User: The target is a bacterial peptidyl-prolyl cis-trans isomerase: MTVELYADRVPLTVENFVNLARAGFYDGTTFHRVISGFMAQGGDPTGTGTGGPGYQFGDEFHPSLRHDGAGILSMANAGPGTNGSQFFLTFGPTPHLDNKHSVFGKVTDGMDVLRSIRERDPRDREPGDKIETIEINES

The starting nanobody, numbered sequentially rather than by an antibody scheme, is: QVQLVESGGGLVQAGGSLRLSCAASGIISSNADLAWYRQDPGKQRALVARIYDMGYIKYDDSVKGRFTISRDNAKNTVHLQMNSLKPEDTAVYYCNAFRDYSWDDYWGQGTQVTVSS

The two are predicted to dock like this:
Amino acid sequence: MTVELYADRVPLTVENFVNLARAGFYDGTTFHRVISGFMAQGGDPTGTGTGGPGYQFGDEFHPSLRHDGAGILSMANAGPGTNGSQFFLTFGPTPHLDNKHSVFGKVTDGMDVLRSIRERDPRDREPGDKIETIEINES
Amino acid sequence: QVQLVESGGGLVQAGGSLRLSCAASGIISSNADLAWYRQDPGKQRALVARIYDMGYIKYDDSVKGRFTISRDNAKNTVHLQMNSLKPEDTAVYYCNAFRDYSWDDYWGQGTQVTVSS
């Protein structure tokens, strides 16, 4: 699965994601909350939804970056200004999330992989589908 | 700290309607998922309907078109409108509030719904 990151429009959010990915923070993490027809959420090393990188940072909204389709990469949060490491990928449009979650990328290849991620409630016993690693390519 | 109290259950004839209500006695975050579950004897609780913290609504296939979940954040309540009831809808119905960020998982005591033929 290949994702384009919008470093020019949301540089702080992209820098956080890239720094965590390069540090191996996301390696072996899971999609702990996956809602069929809505989105797949991951990026928590605890696999529960309670974890993060030990810090929080502010929202970063850009007028041209909307939850307007499938494959949108956006930051999960627990309210305004609570971004950490958790993110989600949409299965379709979620415009009610605009200006509430920072959109910072989009799937450009591998939507079939995204749609194959198992539905999961955070309270389920079995771990979610695993992220092996995230490779960062700058061009 | 948060208590959930269900009401509106009871005995109803097939084809009838009931409206379940769930009142919270504490602060429920607007970021919490609110749901109704049902429990049949000897089985685990099963999801009937959920409003997710992001506004997405999911129904079990067996109740789509007949049941409607709604929430009122100002009144701190969640409702389940149950129309066109069938005898197989007979169960104990539970209100649930869940937020994974704080691992808050609150349940009500349950309310019996009995649908006679």

Model: Every structure and binding outcome here is a prediction from a modelled interface, not a measurement.

User: What does Asp33Gly in the binder's CDR1 do?

Model: The modelled interaction gets much weaker. The binder's Asp33 forms a salt bridge with the target's Arg33, and with glycine there the nanobody cannot be placed reliably. Glycine removes the negative charge and loosens the backbone, either of which could matter. The starting design remains the parent sequence, on which the next edit is made.

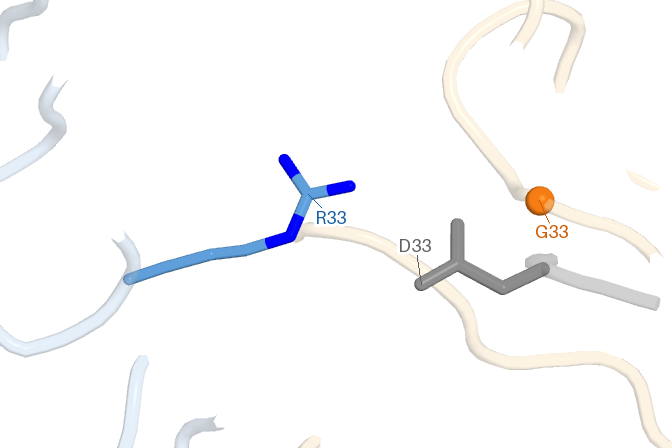
Asp33Gly beside target Arg33, with the old side chain in gray, the new in orange and target residues in blue. Dashes in these pictures mark polar contacts in a single prediction; the description keeps to bonds found in a majority of the models.

User: How about Asp53Asn + Asn96Phe?

Model: This design is a far poorer predicted binder. In the parent sequence, Asp53 in CDR2 pairs with target Arg33, and Asn96 in CDR3 hydrogen-bonds to target Arg123. The edits neutralize one arginine's partner and make the other's bulky and nonpolar. No dependable complex emerges, and neither edit can be blamed separately.

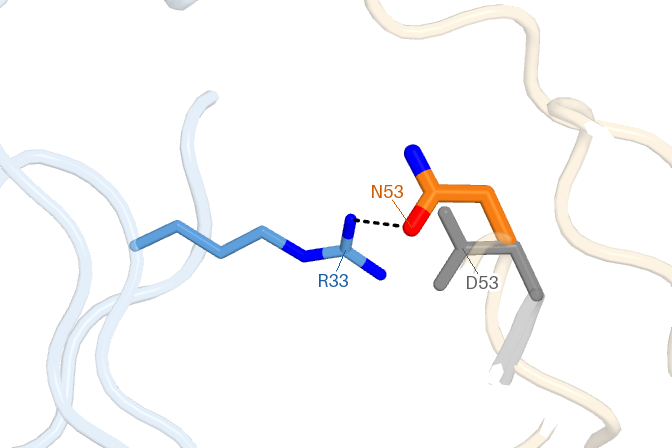
Asp53Asn beside the target's Arg33.

User: And Tyr56Leu + Arg99Pro?

Model: It comes out far behind in the prediction. Tyr56 in CDR2 lies against target Ile35 and Phe38 and hydrogen-bonds to the Ser36 backbone, while Arg99 in CDR3 bonds to the backbone of target Ala78. Leucine gives up a flat ring and proline may distort the loop, but the variant's placement is too uncertain to show which matters.

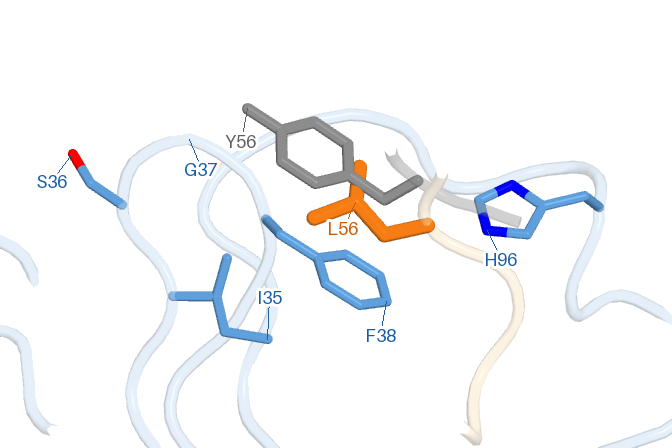
Tyr56Leu with target Ile35, Ser36, Gly37 and Phe38.

User: What happens with Tyr101Leu in CDR3?

Model: The design is markedly inferior by the score. Tyr101 rests on target Asn77 and Ala78 and hydrogen-bonds to the Asn77 backbone. Leucine has neither the ring nor the hydroxyl, which may be why no convincing binding arrangement is found.

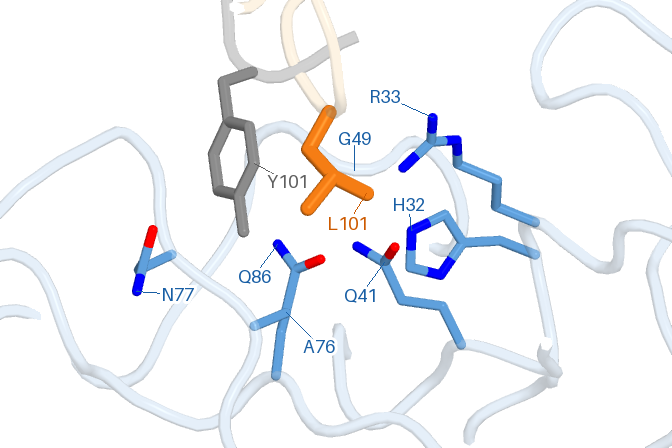
Tyr101Leu laid onto the parent sequence's pose, near target Gln41, Ala76 and Asn77.

User: How does Phe98Ile, in the same loop, fare?

Model: It is a poorer predicted binder. Phe98 sits against target Pro122 and Arg123, and both proline rings and arginine side chains tend to suit an aromatic face. Branched isoleucine probably fits them less well, though the variant's position on the target is unresolved.

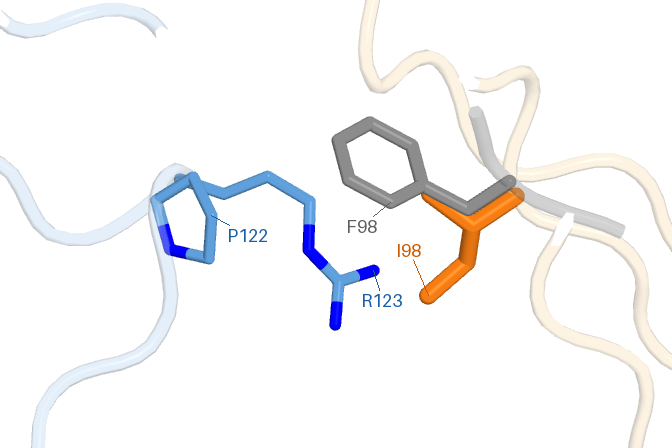
Phe98Ile next to target Pro122 and Arg123.

User: What about Phe98Met?

Model: The modelled interaction becomes far weaker. Methionine is hydrophobic and flexible, yet gives no trustworthy complex. This suggests that the surface formed by target Pro122 and Arg123 needs more than a greasy partner.

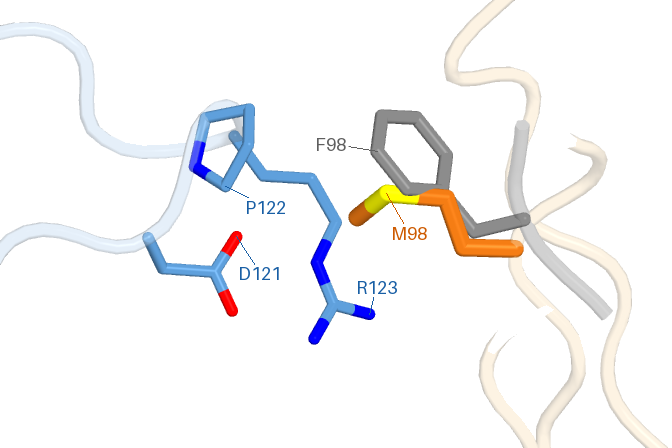
Phe98Met with target Asp121, Pro122 and Arg123.

User: And Phe98His?

Model: The prediction puts it far behind the parent sequence. Histidine offers target Pro122 and Arg123 a ring, but a smaller, more polar one. Aromaticity alone seems insufficient, although the new contacts cannot be read with confidence.

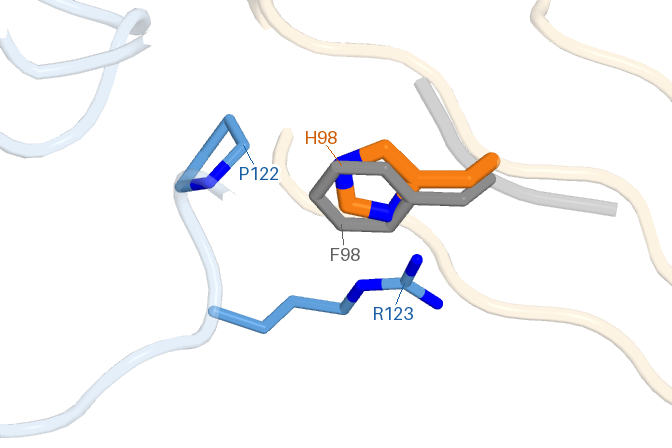
Phe98His alongside target Pro122 and Arg123.

User: What does Met54Glu in CDR2 do?

Model: The modelled interaction gets stronger. Met54 nestles against target Phe38 and Leu97 and makes a backbone hydrogen bond to target His96. Glutamate keeps all of this and adds a salt bridge to target Arg33, while the binder's Asp53 loses its own bridge to that arginine. Position 54 may be the better place to supply the charge, since one residue then provides both packing and pairing. This design becomes the parent sequence.

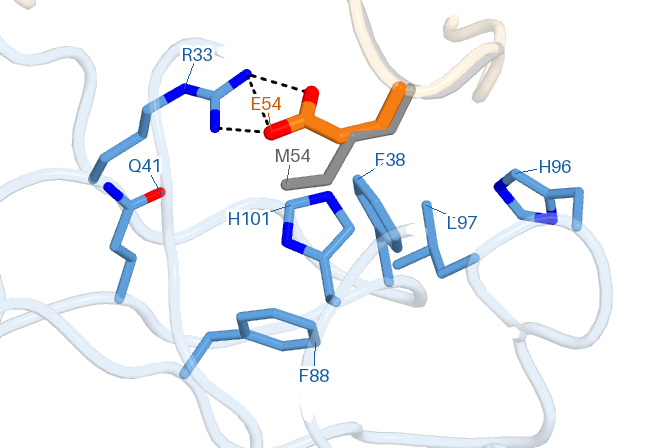
Met54Glu among target Arg33, Phe38, His96 and Leu97.

User: How does Tyr56Ile + Phe98Glu compare with that?

Model: It is far inferior by the score. Tyr56 covers target Ile35, Gly37 and Phe38 in the parent sequence, and Phe98 covers target Pro122 and Arg123. Both rings go at once, and no reliable docking remains. Any attraction between the new glutamate and the arginine apparently fails to compensate.

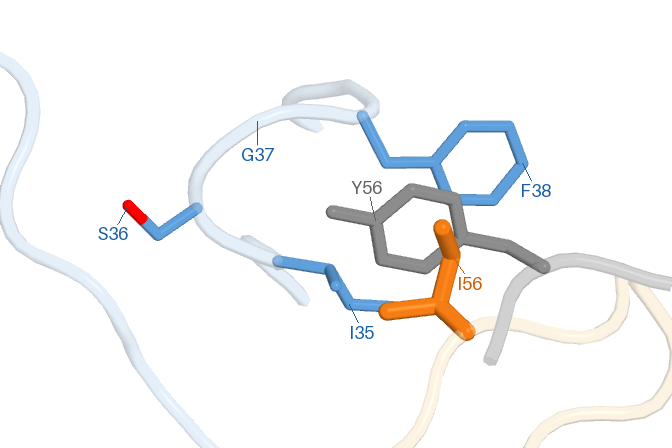
Tyr56Ile with the target stretch from Ile35 to Phe38.

User: What is the result for Phe98Tyr?

Model: It gives a much poorer predicted binder. The edit only adds a hydroxyl to the ring that meets target Pro122 and Arg123. That group may be hard to accommodate, but the modelled complex is too uncertain to show why.

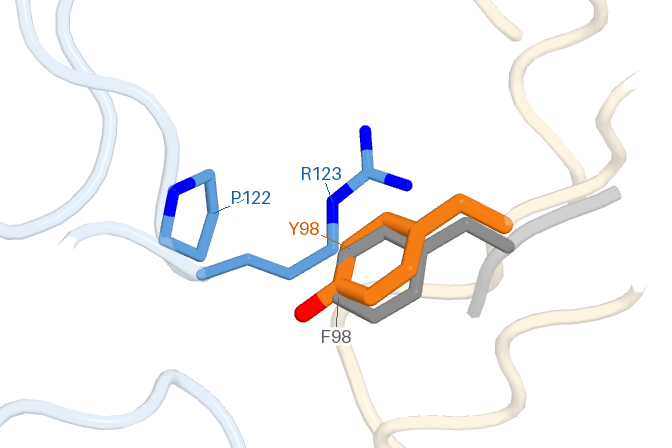
Phe98Tyr beside target Pro122 and Arg123.

User: And for Asn96Glu?

Model: This design comes out behind in the prediction. The hydrogen bond to target Arg123 becomes a salt bridge, while the binder's Asp100 loses contact with target Pro122. The longer side chain may shift CDR3, or its charge may be costly to take out of water. An added salt bridge does not guarantee a gain.

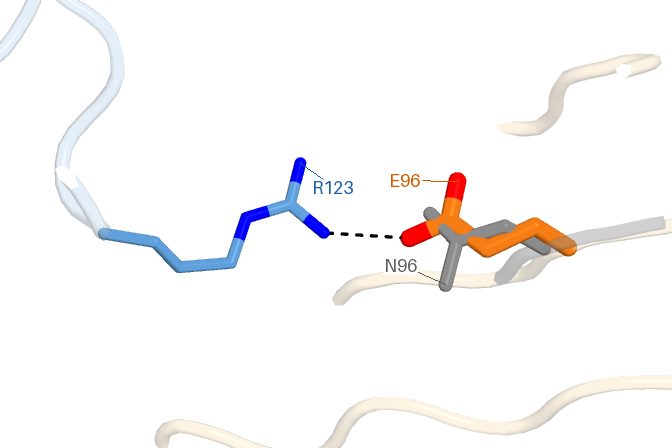
Asn96Glu next to the target's Arg123.

User: What about Trp103Phe in CDR3?

Model: The predicted binding is essentially unchanged. Phenylalanine touches the same target residues as tryptophan: Thr48, Thr50, Pro122 and Arg123. Nearby, the binder's Asp100 trades its contact with target Pro122 for a salt bridge to target Arg33. A smaller ring seems adequate here, but the parent sequence keeps Trp103.

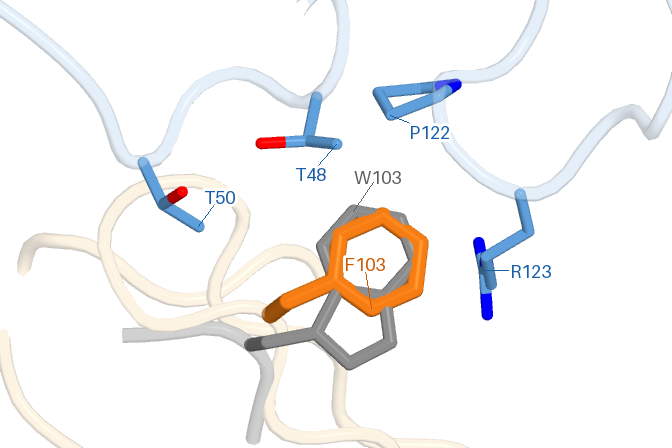
Trp103Phe with target Thr48, Thr50, Pro122 and Arg123.

User: How does Tyr56Phe fare?

Model: It is a better predicted binder. The ring still lies on target Ile35, Gly37 and Phe38, while the hydrogen bond to the Ser36 backbone disappears. The packing therefore seems to be what this mostly nonpolar patch rewards, and the hydroxyl's bond may not repay the cost of shedding water. Tyr56Phe joins Met54Glu in the parent sequence.

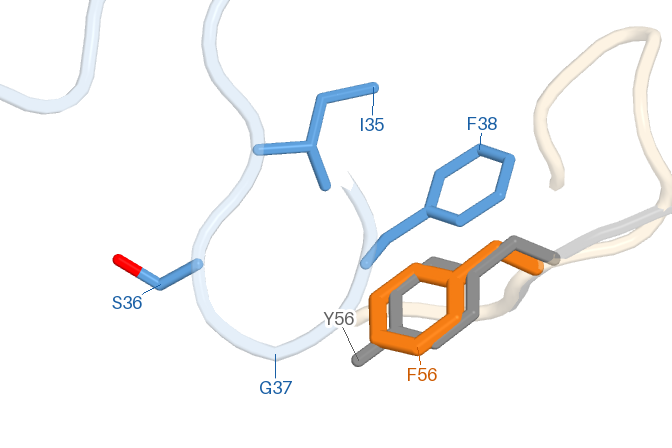
Tyr56Phe alongside target Ile35, Ser36, Gly37 and Phe38.

User: What happens with Asn31Val + Asp33Tyr in CDR1?

Model: The modelled interaction weakens sharply. Asn31 only grazes target Ala78, and valine makes no lasting contact. Tyr33 hydrogen-bonds to target Arg33 and leans on both it and Pro122, but the salt bridge is gone. Together with Asp33Gly, this points to a need for negative charge at binder position 33, though the valine may share responsibility.

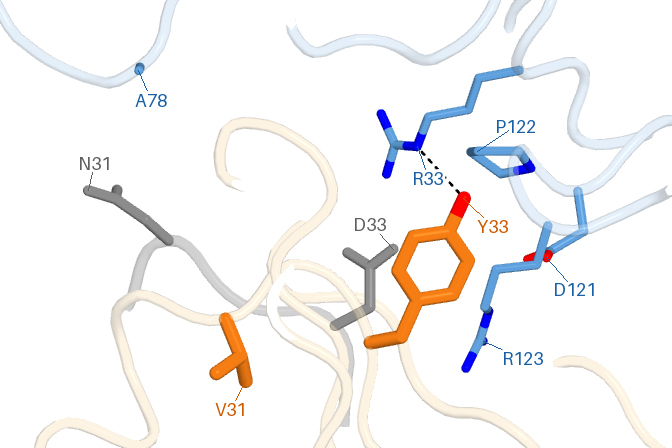
Asn31Val + Asp33Tyr with target Arg33, Ala78 and Pro122.

User: What does Phe98Tyr do on the current parent sequence?

Model: Again it falls far behind in the prediction. This time the contacts are readable, and tyrosine meets target Pro122 and Arg123 as phenylalanine does. The binder's Tyr101 even gains contacts with target Asn77 and Gln86, while its Asp100 parts from target Pro122. These changes do not explain so large a drop.

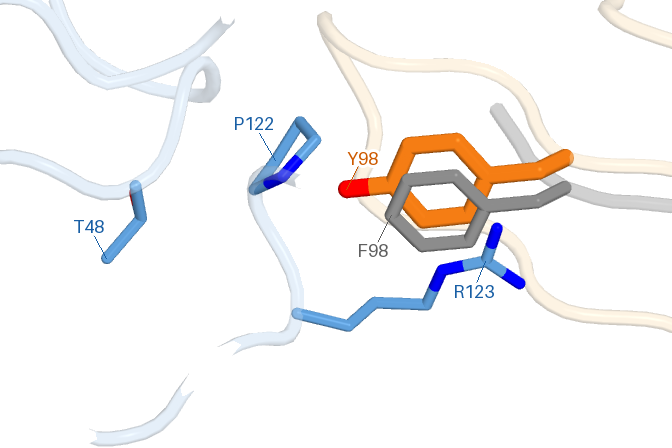
Phe98Tyr near target Thr48, Pro122 and Arg123.

User: And Asp53Gly + Asp100Gln?

Model: This design comes out ahead in the prediction. Neither aspartate nor glycine at position 53 holds a steady contact with the target. In CDR3, Asp100 touches target Gly49 and Pro122, whereas Gln100 lies against target Arg33 and hydrogen-bonds to Gln41. The binder's Tyr101 also gains hydrogen bonds to target Gln41 and the Asn77 backbone, and its Asn31 gains one to the backbone of target Ala78.

A neutral amide may suit this polar region, but glycine could also help by relaxing CDR2 or removing a charge next to Glu54. The credit belongs to the pair, and both edits enter the parent sequence.

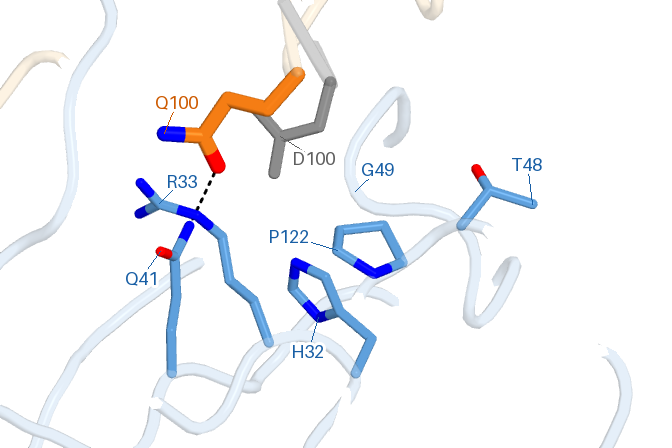
Asp100Gln among target Arg33, Gln41, Gly49 and Pro122.

User: How about Asn96His?

Model: It is inferior by the score. Histidine hydrogen-bonds to target Arg123 just as asparagine does, so the contacts offer no explanation. Since glutamate also loses ground here, the position may prefer a compact side chain. Asn96 stays.

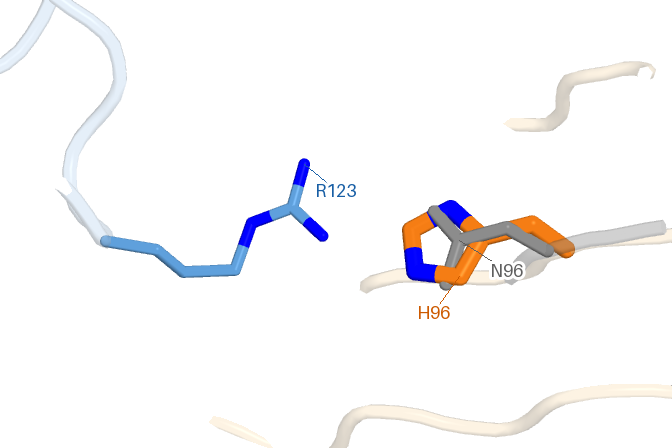
Asn96His beside the target's Arg123.

User: Which design is best overall?

Model: The one carrying Asp53Gly + Met54Glu + Tyr56Phe + Asp100Gln. It is a far better predicted binder than the starting design, and its interface is modelled with confidence.

Its sequence is: QVQLVESGGGLVQAGGSLRLSCAASGIISSNADLAWYRQDPGKQRALVARIYGEGFIKYDDSVKGRFTISRDNAKNTVHLQMNSLKPEDTAVYYCNAFRQYSWDDYWGQGTQVTVSS

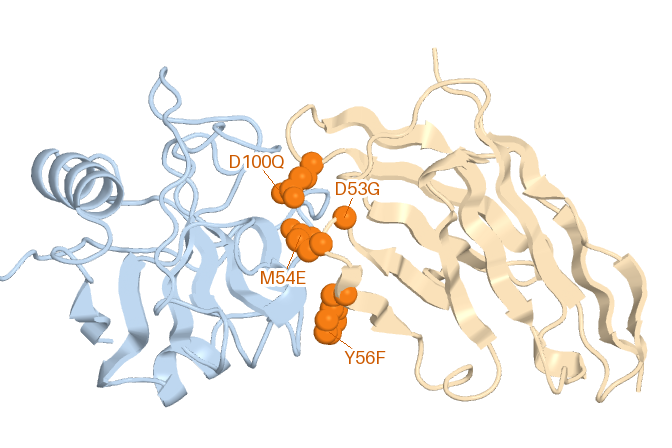
The whole final complex, with the target in pale blue, the binder in pale orange and the side chains that differ from the start as orange spheres.

User: So what does this target want from a binder?

Model: The predictions favor well-placed acids around target Arg33, supplied by the binder's Asp33 and Glu54, with the latter also packing against target Phe38 and Leu97. They favor aromatic rings as well: Phe56 on target Ile35, Gly37 and Phe38, Phe98 on target Pro122 and Arg123, and Tyr101 on target Asn77 and Ala78. Position 103 accepts tryptophan or phenylalanine.

Neutral amides appear to suit the polar contacts, with Asn96 facing target Arg123 and Gln100, seen only together with Gly53, facing target Gln41. The modelled interface also includes salt bridges from Lys58 to target Glu119 and from Asp105 to target Arg123, plus Tyr52 against target Ile35, though no edit tests these.

The predictions disfavor removing the acid at binder position 33, enlarging Asn96, and replacing Tyr101 with leucine. Aliphatic residues at position 56 also look unfavorable, although they appear only in paired edits. Above all, the predictions favor leaving Phe98 alone, since every replacement tried there falls behind, even tyrosine.